The target is the VapC45 PIN like domain-containing protein from Cyanophyceae, possibly just one domain of it.

Target sequence: MSEDTEIVFFIDRSLGKTHVVNALRNIGELVEIHDDHFNQATPDTDWLPVVASKGWIILTADKKIAHRRLEMMAVQNSGACMFVLVSGNLSGSEMASVFVQAVPSMKRFIAKTAAPFMAKIYKDGKVKAWK

Starting minibinder: QEDLSPEEKKARLEQLGEEAEEAIRRGDVESARRYLREYVALAYIAYGDPDNNPEPVFERMRRLGEALRELAAQ

All structures and binding effects here are computed and would need confirming by experiment.

The first design is R33→H/V40→Q, and owing to these replacements the predicted complex weakens sharply. In the parent sequence, binder R33 forms a salt bridge with target D4, and binder V40 sits against the target's A23, I27 and V100. The variant has no reliable pose. Losing the charge pair or putting an amide in a hydrophobic patch could each explain that.

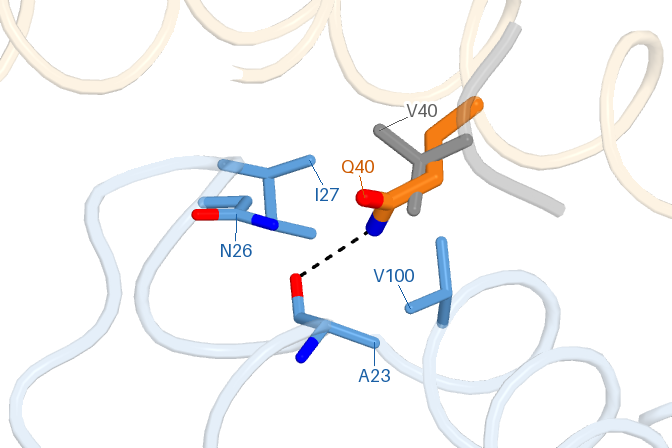
V40→Q beside target A23, N26, I27 and V100, with the old side chain gray, the new one orange and target residues blue. Dashes in these pictures mark polar contacts in a single prediction; a bond that most other predictions lack is treated as absent in the text.

For E2→R/M61→Q, the predicted outcome is a large loss of affinity. Binder position 2 has no lasting target contact either way. Q61, in helix 3, keeps methionine's packing and backbone hydrogen bond with target N26, so the contacts don't explain the drop.

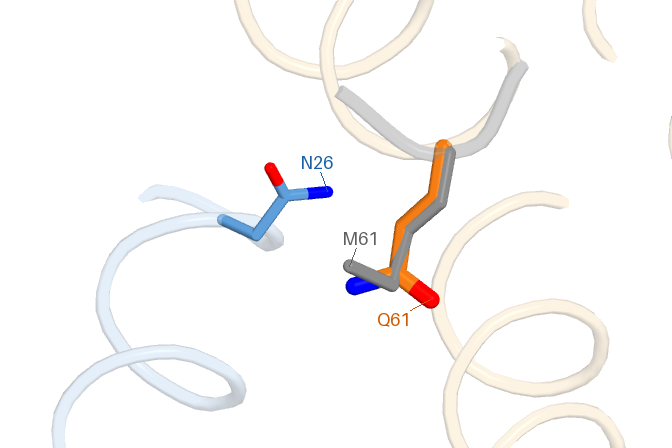
M61→Q next to target N26.

Between the parent sequence and L36→I/I45→E, neither is predicted to be the better binder, so the parent stays. Binder L36 rests on target I27, whereas I36 only grazes N26 and I27. Binder I45 lies against target E94 and S97, whereas E45 just brushes S97. Binder Y44 also takes over from A41 in packing against S97, which may offset the lighter contacts.

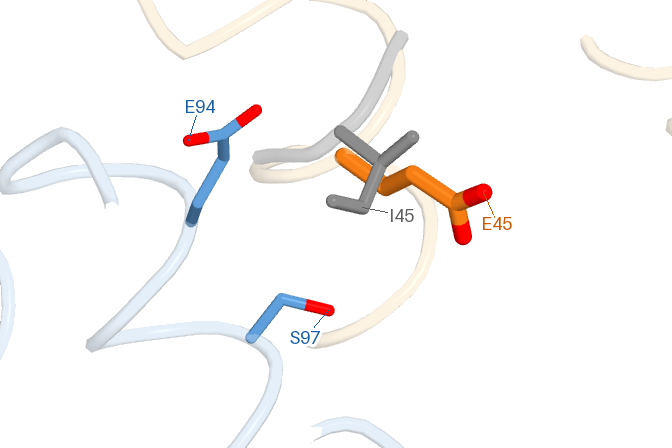
I45→E with target E94 and S97.

If the binder takes on E2→D/A41→M, its engagement with the target is expected to be badly impaired. A41, in helix 2, lies against target S97 and Q101 and makes a backbone hydrogen bond to S97. No convincing pose emerges for the variant. Since position 2 makes no steady contact, I suspect methionine is too long for such a close approach.

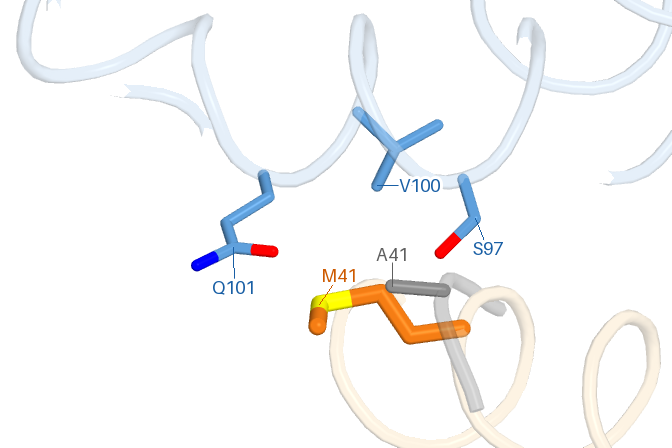
A41→M with target S97, V100 and Q101.

With I45→R/G65→Y, the modelled complex becomes much weaker. The binder trades its I45 packing on target E94 and S97 for a long, charged side chain, and gains a large ring where G65 only skims target N26. Crowding is plausible, but the variant's placement is too uncertain to tell.

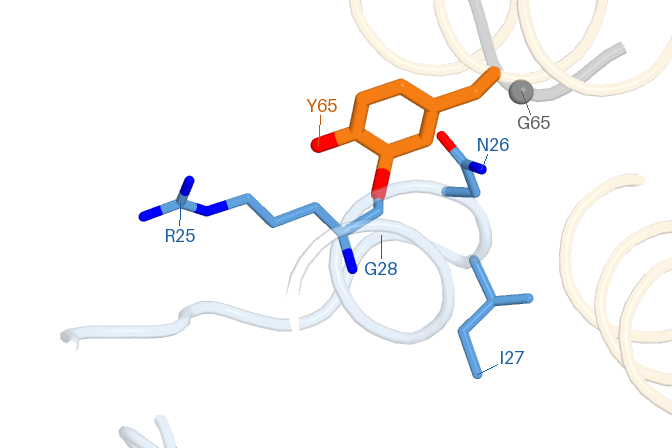
G65→Y near target R25, N26, I27 and G28.

The prediction for A41→H/G65→H is a steep fall in affinity. Both replacements put rings where tiny binder residues approach the target, at S97 and N26 respectively. No dependable pose results, and either ring might be holding the helices off the surface.

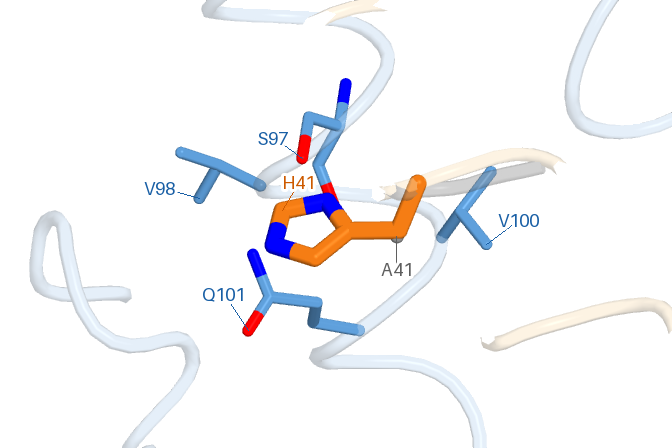
A41→H laid onto the parent's pose, with target S97, V98, V100 and Q101.

Set against R33→N/G48→L, the parent sequence is by far the better predicted binder. Asparagine cannot keep the salt bridge to target D4. Binder G48 is a loop residue with a backbone hydrogen bond to target S93, and leucine may not suit the turn or the space. The variant finds no clear pose to settle which matters.

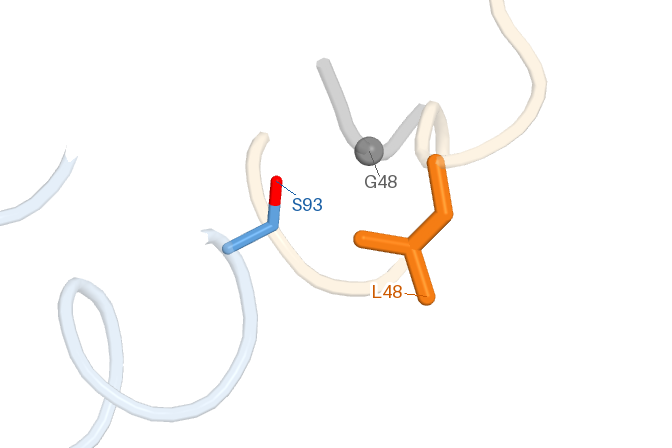
G48→L laid onto the parent's pose, beside target S93.

Give the binder A41→L/D49→E and its predicted engagement suffers greatly, with no trustworthy pose. In the parent, loop residue D49 leans on target H19 and has a backbone hydrogen bond to S93, which a longer acid might disturb. This is also the third larger side chain at binder position 41 to fare poorly, suggesting little room there, though none comes alone.

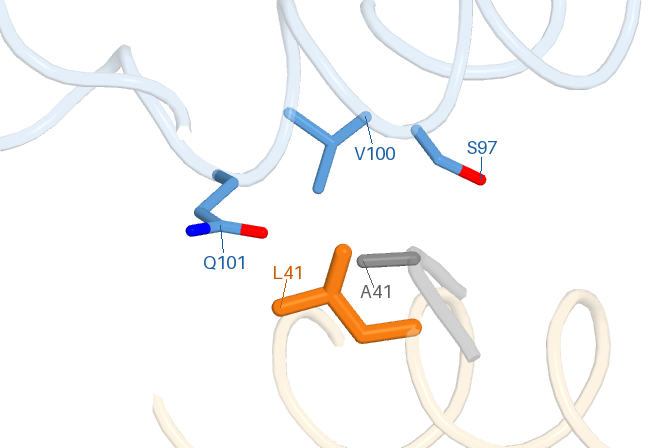
A41→L with target S97, V100 and Q101.

Owing to L36→H/G65→A, the predicted complex strengthens, and this design becomes the parent sequence. Where leucine packs only on target I27, binder H36 packs on both I27 and N26 and hydrogen-bonds to N26. Histidine offers a flat face and polar nitrogens, a sensible match for a hydrocarbon side chain next to an amide.

Binder A65 now rests against N26, and its methyl group should also favor the helix more than glycine does. Elsewhere, binder Y44 gains a backbone hydrogen bond to target S93. The two replacements arrive together, so neither can take sole credit.

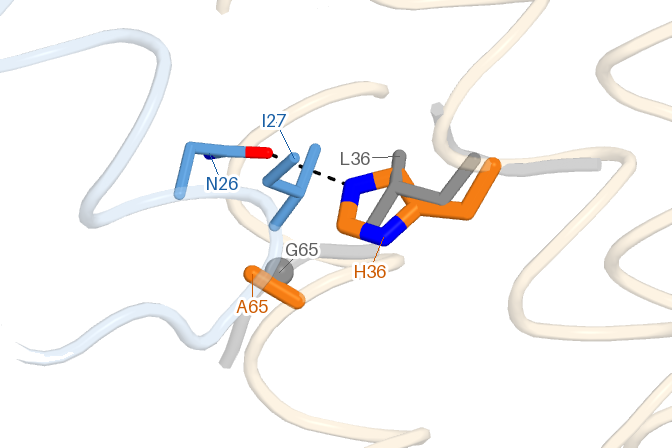
L36→H and G65→A around target N26 and I27.

For E2→Q/A65→D, the computed result is a large loss of affinity. Binder position 2 stays clear of the target, D65 still packs on target N26, and binder R69 gains a hydrogen bond to the backbone of target R25. However, H36 loses its bond and packing with N26, and Y44 loses its bond to S93. The aspartate may be upsetting the arrangement around N26.

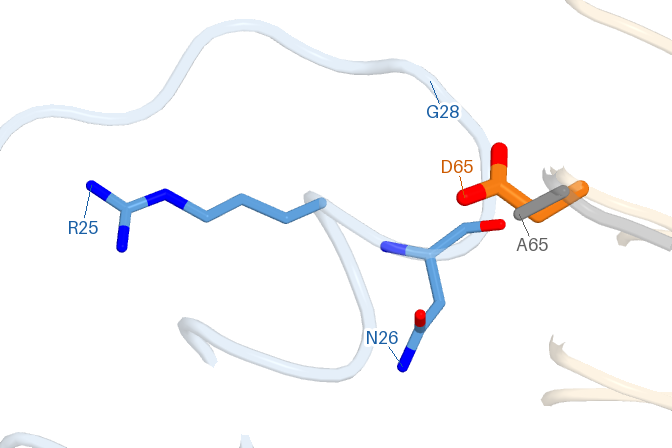
A65→D near target R25, N26 and G28.

Of the parent sequence and Q1→D/H36→R, the parent is predicted to bind far better. Binder Q1 only brushes target Q101, while H36 is well engaged with N26 and I27. The variant cannot be placed with confidence. Arginine can donate hydrogen bonds too, but may be too long for this spot.

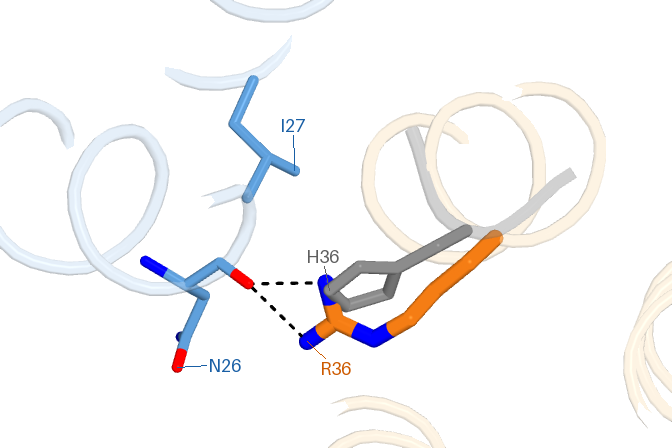
H36→R with target N26 and I27.

If the binder carries H36→S/G48→T, its modelled engagement is severely impaired, again without a firm pose. Serine is probably too short to cover target I27, which leucine, isoleucine and histidine all reach. Binder G48 only lightly touches target S93 in this parent, but a branched threonine could strain the loop.

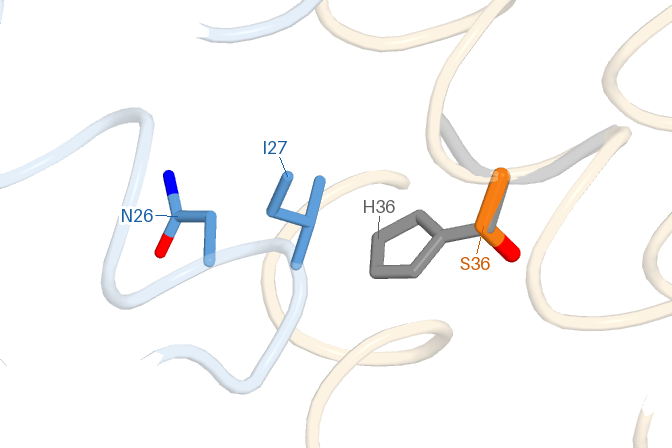
H36→S with target N26 and I27.

With R37→E/P50→A, the complex is expected to weaken considerably. Binder R37 lies across target I27, V100 and P104, presumably using the hydrocarbon part of its side chain, and binder P50 rests on target H19. Glutamate is shorter and oppositely charged, and alanine frees up the loop. Either might account for the lack of a reliable pose.

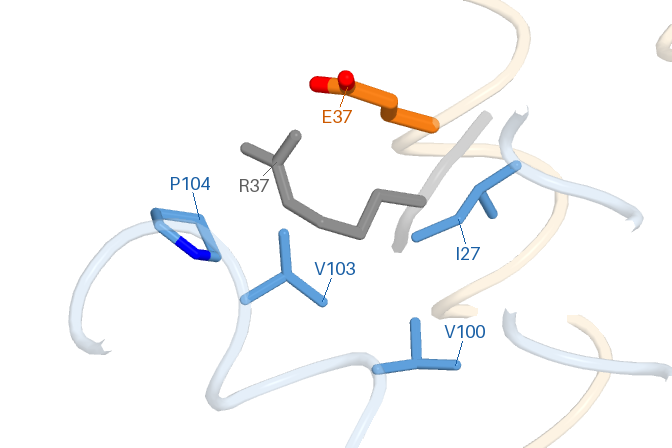
R37→E facing target I27, V100, V103 and P104.

The forecast for R37→M/M61→L is a major loss of affinity, with no credible pose. Methionine looks reasonable for the nonpolar patch under binder R37, so arginine's reach or charge may matter as well. Alternatively, branched leucine may fail to reproduce the fit of binder M61 against target N26.

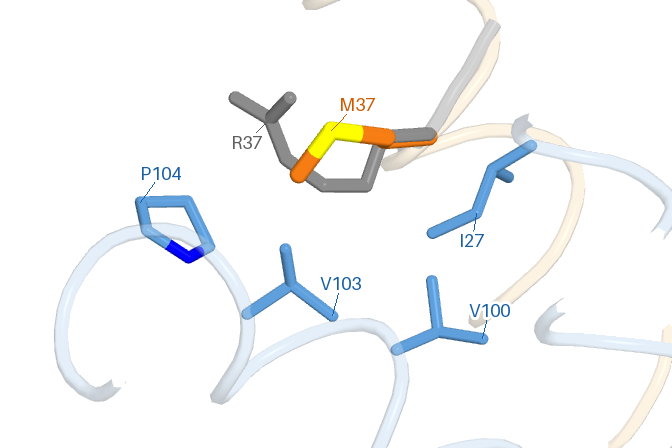
R37→M facing target I27, V100, V103 and P104.

Compared with V40→S/M61→L, the parent sequence is much the stronger binder in the prediction. Serine would leave the target's A23, I27 and V100 less well covered than valine does. But the pose is uncertain, and L61 is shared with the previous design, so I can't pin this on position 40.

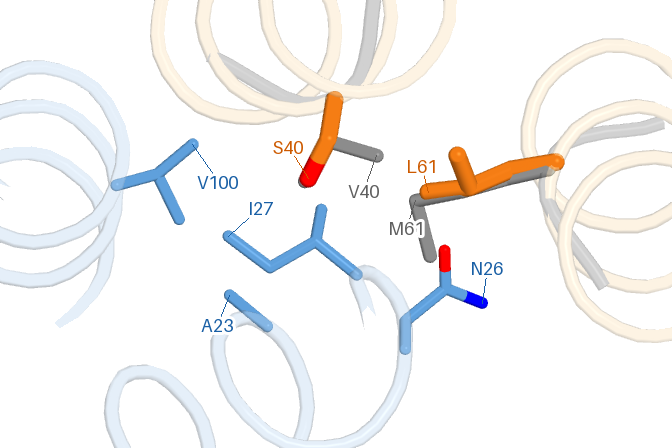
V40→S and M61→L laid onto the parent's pose, with target A23, N26, I27 and V100.

Should the binder take on V40→I/M61→K, its predicted engagement drops heavily. Isoleucine adds just one carbon to the side chain facing target A23, I27 and V100, while lysine brings a charge next to target N26. No pose is well supported. Polar, smaller and larger replacements for V40 have all fared badly, hinting at a snug fit, though each has a companion replacement.

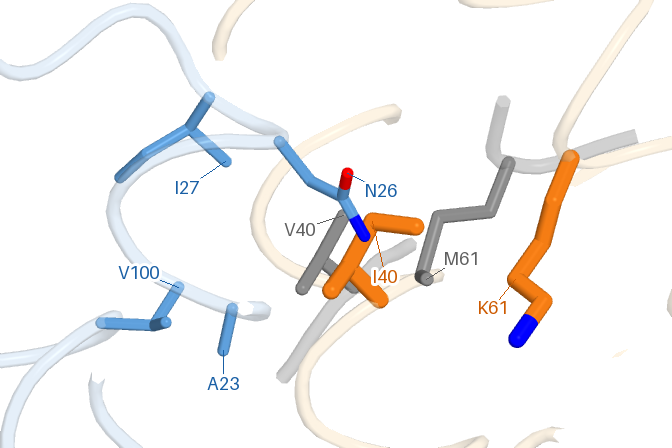
V40→I and M61→K with target A23, N26, I27 and V100.

With I45→L/L68→V, the modelled complex strengthens, and both replacements are kept. Binder L45 only grazes target S93, E94 and S97, where isoleucine packs on the latter two, and position 68 has no steady target contact before or after. Binder Y47 now settles against target H19 and S93, while A41 loses its packing on Q101. The gain may therefore be indirect, through a small shift that brings the tyrosine in.

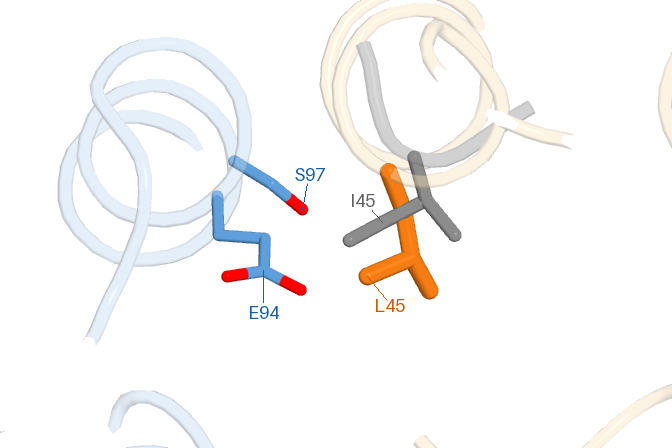
I45→L with target E94 and S97.

That last design is the best overall. It carries L36→H/I45→L/G65→A/L68→V, has a confidently modelled interface and is predicted to bind far better than the start.

Final minibinder: QEDLSPEEKKARLEQLGEEAEEAIRRGDVESARRYHREYVALAYLAYGDPDNNPEPVFERMRRLAEAVRELAAQ

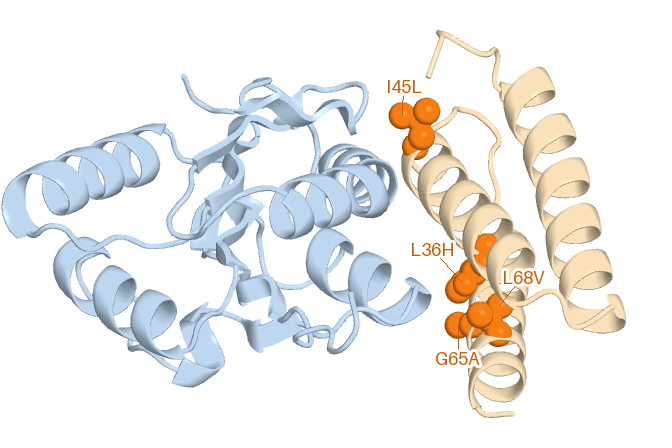
The final complex, with the target pale blue, the binder pale orange and side chains that differ from the start as orange spheres.

For this target, the predictions favor a closely fitting binder helix 2, with helix 3 helping to enclose target N26. Around N26, they favor histidine at binder position 36 for packing and hydrogen bonding, methionine at 61 and a small alanine at 65. The hydrophobic surface of target A23, I27, V100 and P104 is best covered by a compact V40 and a long R37. Binder A41 should stay small beside target S97 and V100, while the aromatic Y44 and Y47 cover target H19 and S93. Position 45 seems not to need tight packing, and leucine serves there in the best design.

The predictions argue against bulk at binder positions 41 and 65, an acid at 65, and very short or very long side chains at 36. They also favor leaving R33, R37, V40, M61 and the loop from G48 to P50 alone. Every design changes two positions at once, so these single-position preferences remain inferences.